Editing a nanobody against a PhnA protein

The surface covered by this nanobody, on a PhnA protein from Verrucomicrobiae, was made of helices and neighbouring loops, with hydrophobic side chains set among charged ones. Nobody measured binding: all structures and outcomes here were computed predictions.

The target sequence, possibly a single domain of the protein: MAALQSFGKDLARRAKSKCELCERAGEKLRIFEVPPEQRDPDMGRCLLLCGRCYEQADEPRRFQPGEHWRVLAGMAWSEIPMVQVMAVRLLRRQQDTQAWAREALATLDLEEEMETLVTECV

The starting nanobody: QVQLQESGGGLVQAGGSLRLSCAASGSNPSILASGWYRQAPGKEREFVAAIRESGSIKYADSVKGRFTISRDNAKNTVYLQMNSLKPEDTAVYYCAVHEGDRPSALYWGQGTQVTVSS

A model of the two together, with the target as the first chain:
């Protein structure tokens, strides 16, 4: 916990003080560890998320498919690896109910290494 | 809202070259990637090439070494230079733009026909 908080300043700079999944600004941001949890803290495995994205990414039963997530069609192309990982995971969670999510996923040609990261946890 | 216009398609003999252009209007500064896709009759649309915000580029294996994607940020235009064309490259070519803004979306052009004759 203390080690994660030490990342806060650098994460805020990388994120430009916006949610790293939905790009909403002006909200309190929380440090989210991208699953699976690592033995040692790693800033490269962390995202800054707004409360809505944090709760829905963290808990599948709280996940609400819909228009909030359309931004992921773009964020799946982020050059920040864990943004791409989470964008793809959340798009796949919606692909059975959201035609735009299936379309977005069909535009991707993921490298094997990225696919491995995406599927480490679903 | 981004609007995309492809141009540069046409009929060419095998071994020839074409250059496709995709001009974006109504620009959004949050473009994370631009790309080219193609769809041959009776087949699903397939990935051809993409260029990301940083300039990082990816090609489908079937076009590596023959096709080159590039962009001109001043003109908001993405290009696909297609060399050593084969009949198998015959398809409608579409450009796509991936945005990071809300309400961010995937945007497609109308498509341009490329026909490669033997």
């Amino acid at each position: 916990m203390a080690a994660l908080q030490s990342f806060g300043k650098d994460l805020a700079r990388r994120a430009k003080s916006k949610c790293e999944l939905c790009e909403r600004a002006g909200e309190k941001l929380r440090i989210f560890e991208v699953p699976p949890e690592q033995r040692d803290p790693d800033m490269g495995r962390c995202l800054l998320l707004c409360g809505r994205c944090y709760e829905q990414a963290d808990e599948p039963r709280r996940f609400q498919p819909g228009e909030h997530w359309r931004v992921l069609a773009g964020m799946a192309w982020s050059e920040i690896p864990m943004v791409q990982v989470m964008a793809v995971r959340l798009l796949r969670r919606q692909q059975d109910t959201q035609a735009w999510a299936r379309e977005a996923l069909a535009t991707l040609d993921l490298e094997e290494e990225m696919e491995t990261l995406v599927t480490e946890c679903v | 809202q981004v609007q995309l216009q492809e141009s540069g398609g046409g009929l060419v003999q095998a071994g020839g070259s074409l250059r496709l252009s995709c001009a974006a209007s109504g620009s959004n500064p949050s473009i994370l990637a631009s790309g080219w896709y193609r769809q041959a009759p009776g087949k699903e649309r397939e990935f051809v090439a993409a260029i990301r915000e940083s300039g990082s580029i990816k090609y489908a294996d079937s076009v590596k070494g023959r096709f080159t994607i590039s962009r001109d940020n001043a003109k908001n235009t993405v290009y696909l230079q297609m060399n050593s064309l084969k009949p198998e490259d015959t398809a409608v070519y579409y450009c796509a733009v991936h945005e990071g803004d809300r309400p961010s979306a995937l945007y497609w052009g109308q498509g341009t026909q490329v026909t490669v004759s033997s």

Numbering runs sequentially along each chain rather than by an antibody scheme. Each variant was made from, and compared with, the best design up to that point, called the baseline.

1. Predicted binding strength for the R52F, H98F, G100A and S104R variant was far lower than for the baseline. No reliable complex emerged. The binder's Arg52, in CDR2, had hydrogen-bonded to the target's Gln84 and the backbone of Trp77 and Ser78, which a phenyl ring cannot do. In CDR3, His98 had bonded to target Trp77, while Gly100 and Ser104 were marginal. No single edit could be blamed.

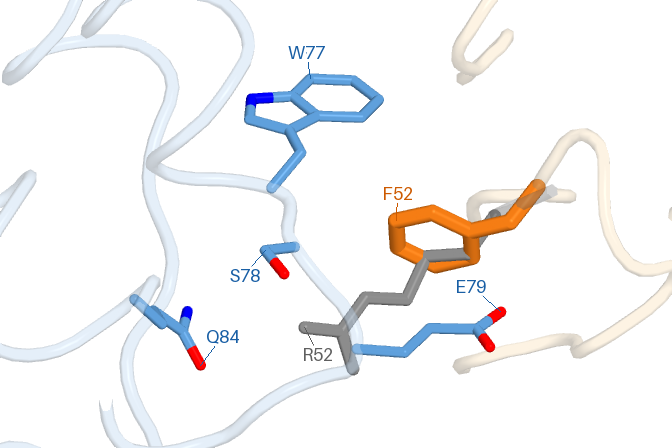
R52F beside target Trp77, Ser78, Glu79 and Gln84, with the old side chain gray, the new one orange and target residues blue. The close-ups each come from a single predicted structure, whose polar contacts are dashed; the text counts only contacts that most of the models share.

2. Next to the baseline, the E53R, H98S, D101K and R102E variant was predicted to bind much worse. The binder's Asp101 and Arg102 had sat near like charges, target Glu23 and Arg24, so reversing them looked favorable on paper. But Ser98 lacked the ring that had met target Trp77, and the charge also flipped at binder position 53, near target Glu79. The placement became uncertain, with the edits' effects inseparable.

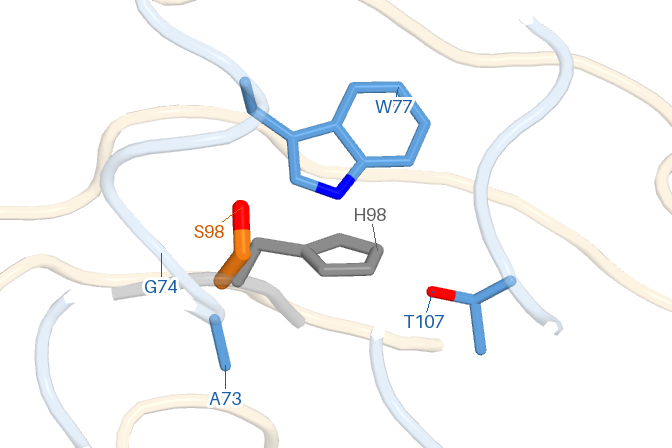
H98S with target Ala73, Gly74, Trp77 and Thr107.

3. With A33P, the binder was expected to bind far less tightly. Its Ala33, in CDR1, had rested against target Trp77, and the variant had no dependable pose. Proline removes a backbone NH and restricts the chain, which may have distorted this contact.

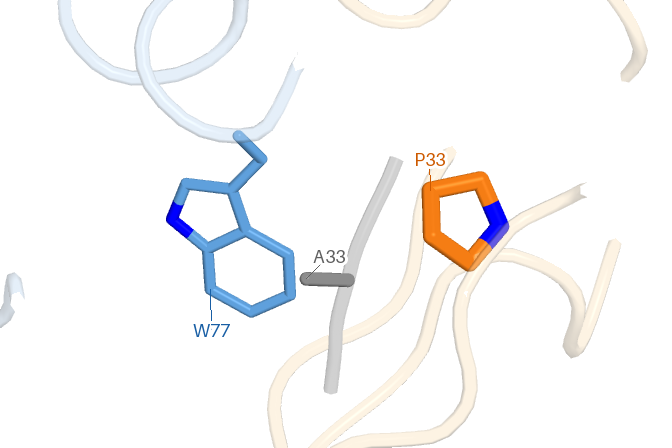
A33P next to target Trp77.

4. Computed binding strength for the A50F variant fell far below the baseline's. The binder's Ala50, in CDR2, had also lain against target Trp77. With phenylalanine there, no convincing complex formed, suggesting that a space suited to a methyl group could not take a ring.

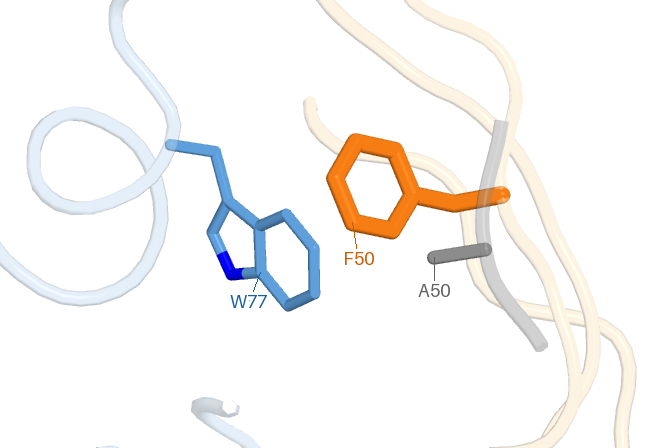
A50F next to target Trp77.

5. Compared with the baseline, the S104E variant was predicted to bind about equally well. The binder's Ser104 had only grazed target Arg70; glutamate lay against it, though without a salt bridge. Binder Arg52 gained a salt bridge to target Glu79, while binder Leu32 and Leu106 lost touch with target Met75 and Glu103, respectively. The changes may have cancelled, and the edit was not kept.

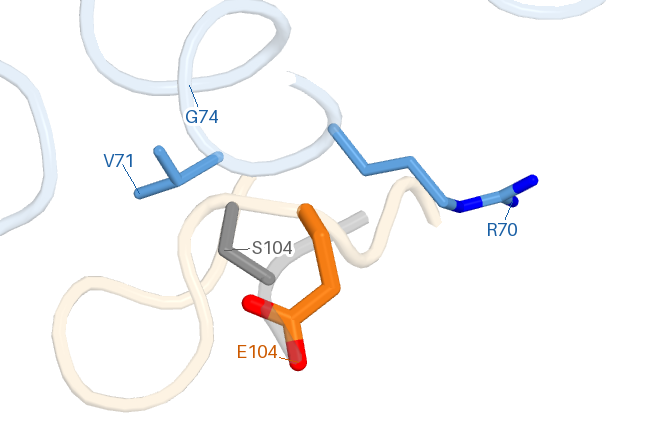
S104E with target Arg70, Val71 and Gly74.

6. With K58V, the binder was expected to bind much less tightly. Its Lys58, in CDR2, had made salt bridges to target Asp109 and Glu111 and a hydrogen bond to the Asp109 backbone. Valine has neither the reach nor the charge for that acidic loop, which probably explained why the variant could not be placed reliably.

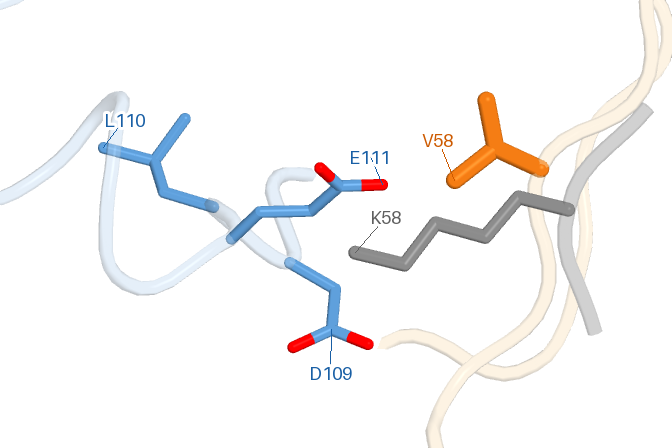
K58V with target Asp109, Leu110 and Glu111.

7. Modelled binding strength for the E53L variant was far lower than for the baseline. The binder's Glu53, in CDR2, had merely brushed target Glu79, and leucine made no lasting contact. So small a change in contacts did not explain so large a loss.

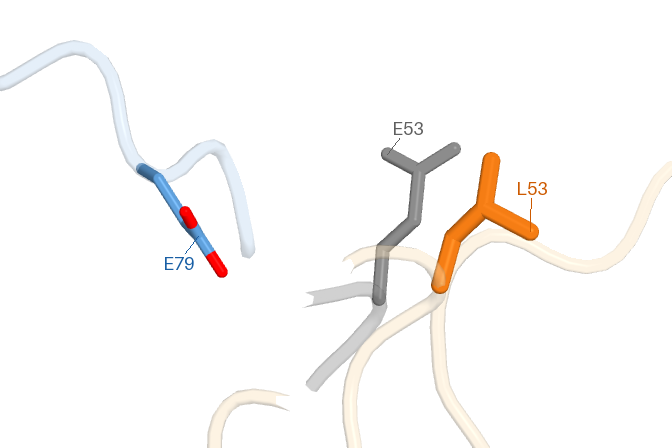
E53L near target Glu79.

8. Against the baseline, the A105T variant was predicted to bind worse. Old and new side chains at this CDR3 position both skimmed target Arg70, and binder Arg52 even gained a salt bridge to target Glu79. The contacts offered no explanation, though a branched residue may have sat awkwardly so near the target helix.

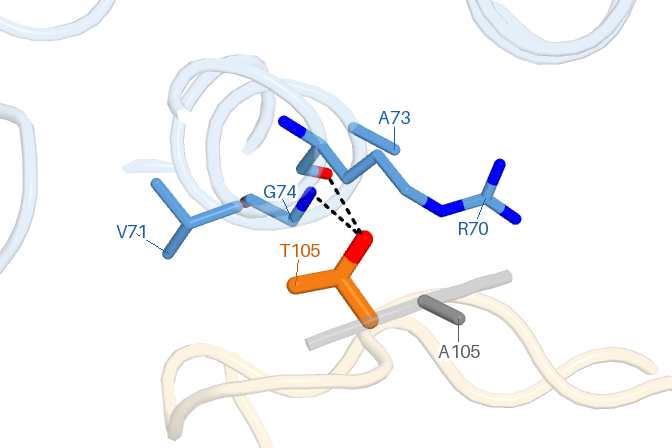
A105T with target Arg70, Val71, Ala73 and Gly74.

9. With S56D, the binder was expected to bind about as tightly as before. Its Ser56, in CDR2, had been at the fringe of target Glu79, and aspartate made no persistent contact, so the added charge apparently mattered little. The baseline stayed.

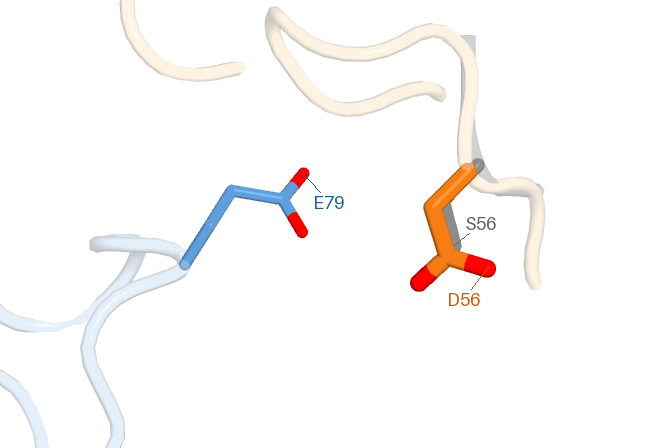
S56D near target Glu79.

10. Predicted binding strength for the L106I variant was lower than for the baseline. The binder's Leu106, in CDR3, had lain against target Glu103 and Thr107. Isoleucine kept Thr107 but traded Glu103 for Ala104. Since the two side chains are isomers, shape was the likely cause.

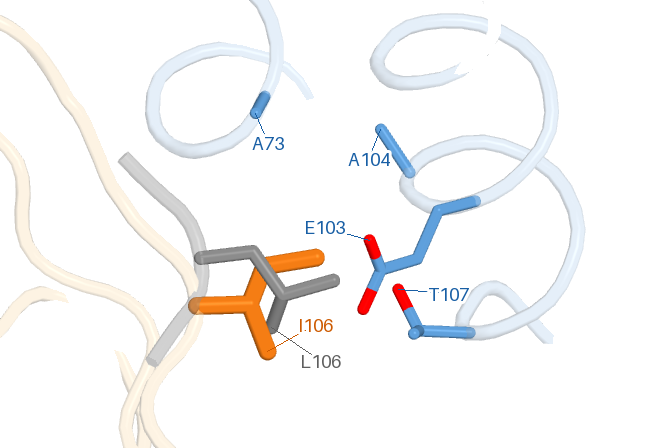
L106I with target Ala73, Glu103, Ala104 and Thr107.

11. Next to the baseline, the L106F variant was predicted to bind much worse. Leucine's fit against target Glu103 and Thr107 gave way to an uncertain complex. Added bulk evidently was no substitute for that fit, and the starting design remained the baseline.

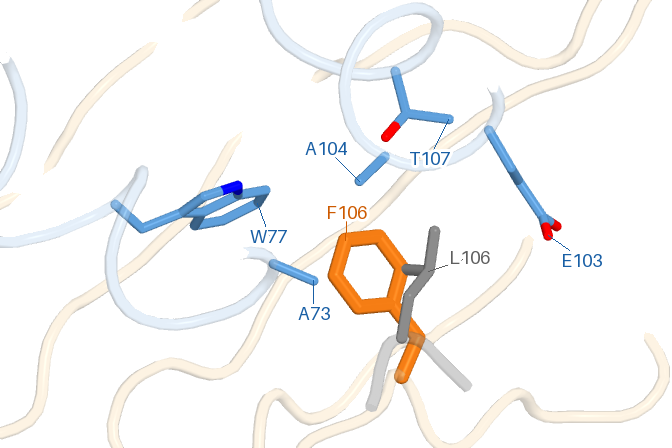
L106F with target Ala73, Trp77, Glu103, Ala104 and Thr107.

12. With G100A, the binder was expected to bind more tightly. Its Gly100 had hovered by target Glu23, Val71 and Met75, whereas alanine settled against Glu23. New hydrogen bonds ran from the backbone of binder Glu53 to target Glu79, and from that of binder Pro103 to target Arg70. The methyl group may have both filled a gap and steadied CDR3. This became the baseline.

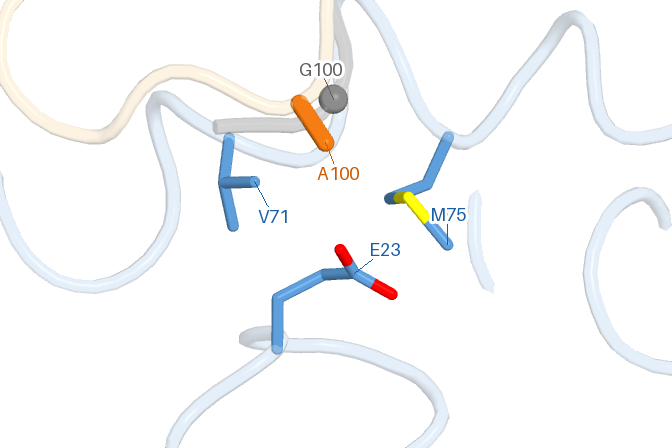
G100A with target Glu23, Val71 and Met75.

13. Computed binding strength for the H98F variant was higher than for the new baseline. The binder's His98 had hydrogen-bonded to target Trp77 and Thr107; phenylalanine gave up those bonds and pressed against both residues. Binder Leu32 also reached target Ser78, and binder Arg102 met target Cys22 and Glu23, although some other CDR3 contacts lapsed. The site seemed to reward a nonpolar ring over hydrogen bonding, and the edit was kept. Both kept edits had been in variant 1, so its loss probably came from R52F, S104R or the combination.

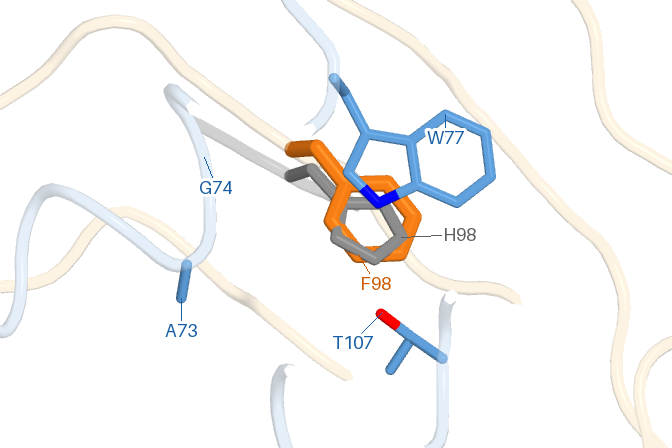
H98F with target Ala73, Gly74, Trp77 and Thr107.

14. Relative to the baseline, the L32Y, F98I, P103L and L106Y variant was predicted to bind far worse. In CDR1, Leu32 had spanned target Gly74, Met75, Trp77 and Ser78, but tyrosine retained only Trp77. Binder Ile98 touched target Gly74 and Trp77 but lost Thr107. Binder Leu103 settled on target Gly74 and Met75, and binder Tyr106 hydrogen-bonded to target Glu103. These gains apparently could not offset the losses, which included binder Lys58's salt bridge to target Glu111. No edit was isolated.

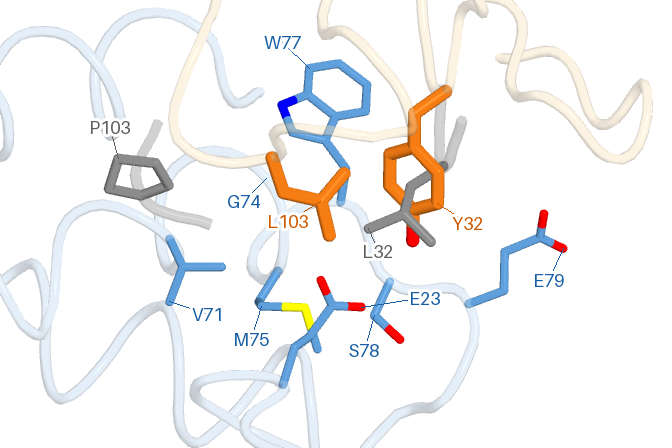
L32Y and P103L with target Val71, Gly74, Met75, Trp77 and Ser78.

15. With F98V, the binder was expected to bind much less tightly. Valine still touched target Trp77 but fell short of Thr107, and binder Leu32 lost its hold on target Met75, Trp77 and Ser78. The ring had probably both bridged the site and supported the neighbouring CDR1 contacts.

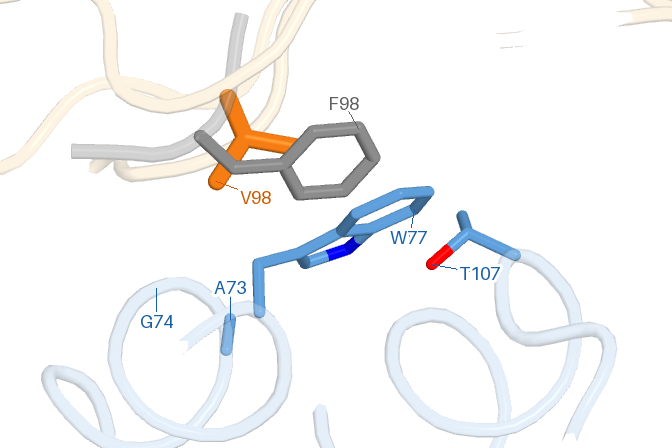
F98V with target Ala73, Gly74, Trp77 and Thr107.

16. Predicted binding strength for the E99A variant was about level with the baseline. Both side chains made only glancing contact around target Gly74 and Met75, and a backbone hydrogen bond between binder Pro103 and target Val71 disappeared. The glutamate seemed dispensable, but the baseline was unchanged.

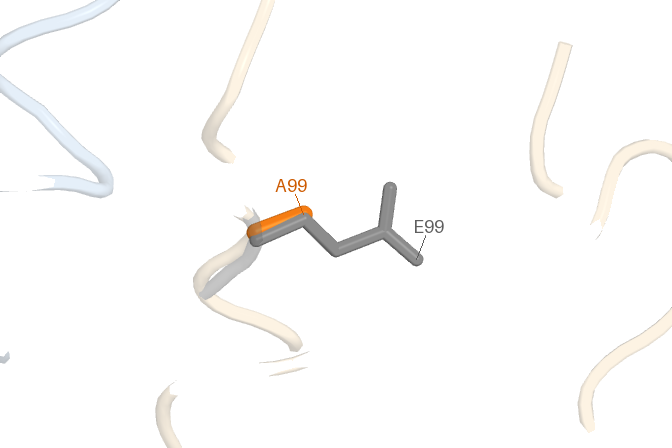
E99A, with no target residue close enough to be drawn.

17. Next to the baseline, the F98D variant was predicted to bind much worse. The binder's Phe98 had covered target Trp77 and Thr107, and with aspartate no trustworthy pose remained. A short, charged side chain would lose that packing and be costly to bury.

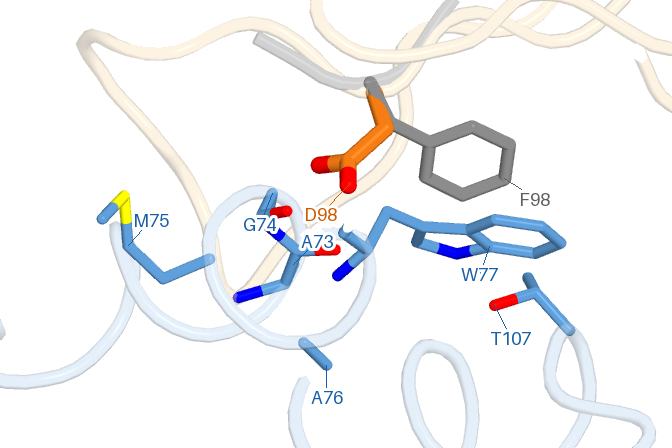
F98D laid onto the earlier design's pose, with target Gly74, Met75, Trp77 and Thr107.

18. With S30R, E99A, P103A and A105G, the binder was expected to bind more tightly. In CDR1, Ser30 had made no stable contact, whereas arginine formed a salt bridge to target Glu23. Binder Ala99 stayed peripheral, and the backbone hydrogen bond at binder position 103 moved from target Val71 to Arg70. Binder Ala105 had rested on target Val71; glycine instead made backbone-to-backbone hydrogen bonds with target Arg70 and Gly74, perhaps because it let CDR3 approach the helix more closely. Binder Arg102 lost some packing. The edits were kept together, and none could be credited alone.

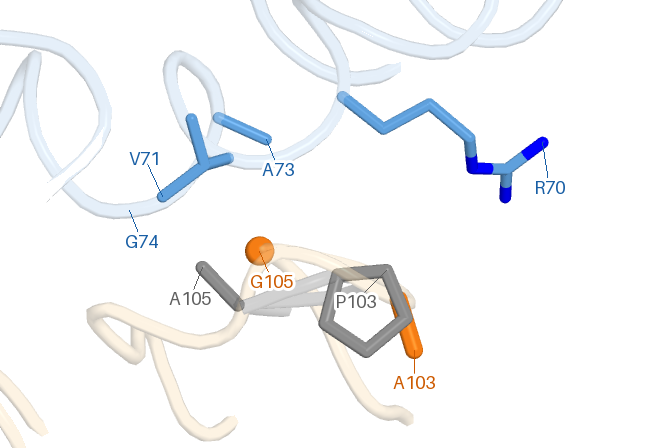
A105G and P103A with target Arg70, Val71, Ala73 and Gly74.

That variant was the best overall, carrying S30R, H98F, E99A, G100A, P103A and A105G. Its interface was modelled with confidence, and it was predicted to bind far better than the starting nanobody.

The final sequence: QVQLQESGGGLVQAGGSLRLSCAASGSNPRILASGWYRQAPGKEREFVAAIRESGSIKYADSVKGRFTISRDNAKNTVYLQMNSLKPEDTAVYYCAVFAADRASGLYWGQGTQVTVSS

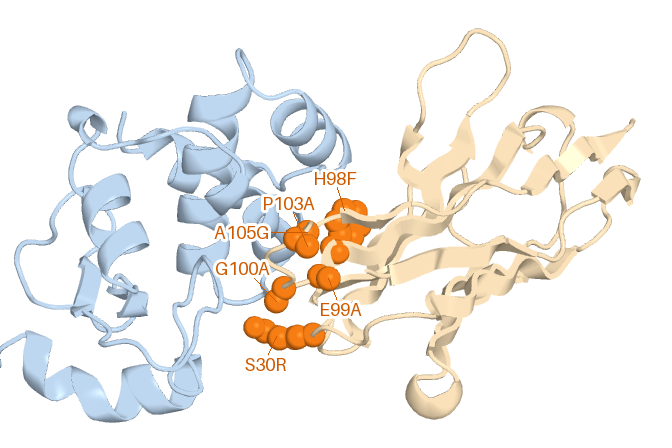
The whole final complex, with the target pale blue, the binder pale orange and side chains that differ from the start as orange spheres.

The predictions favored a binder that closely surrounded the target's Trp77. That meant phenylalanine at binder position 98, reaching across to target Thr107, with alanines at 33 and 50 and leucine at 32. Beside this core, they preferred leucine at binder 106 against target Glu103, while the framework's Tyr37 and Trp108, never edited, hydrogen-bonded to the target's Thr107 backbone and Glu103, respectively.

At the edges, the predictions favored lysine at binder 58 for target Asp109 and Glu111, and the best design retained Arg52 and Ser54 against target Glu79. Alanine at binder 100 suited target Glu23. Arginine at binder 30 and small residues at 103 and 105, whose backbones bonded to the target helix, were supported only as a group. Binder positions 56, 99 and 104 tolerated the single edits tried.

The binder changes to avoid, by these predictions, were small or acidic residues at 98, proline at 33, bulk at 50, loss of the lysine at 58, threonine at 105, isoleucine or phenylalanine at 106 and, for reasons the contacts left unclear, leucine at 53.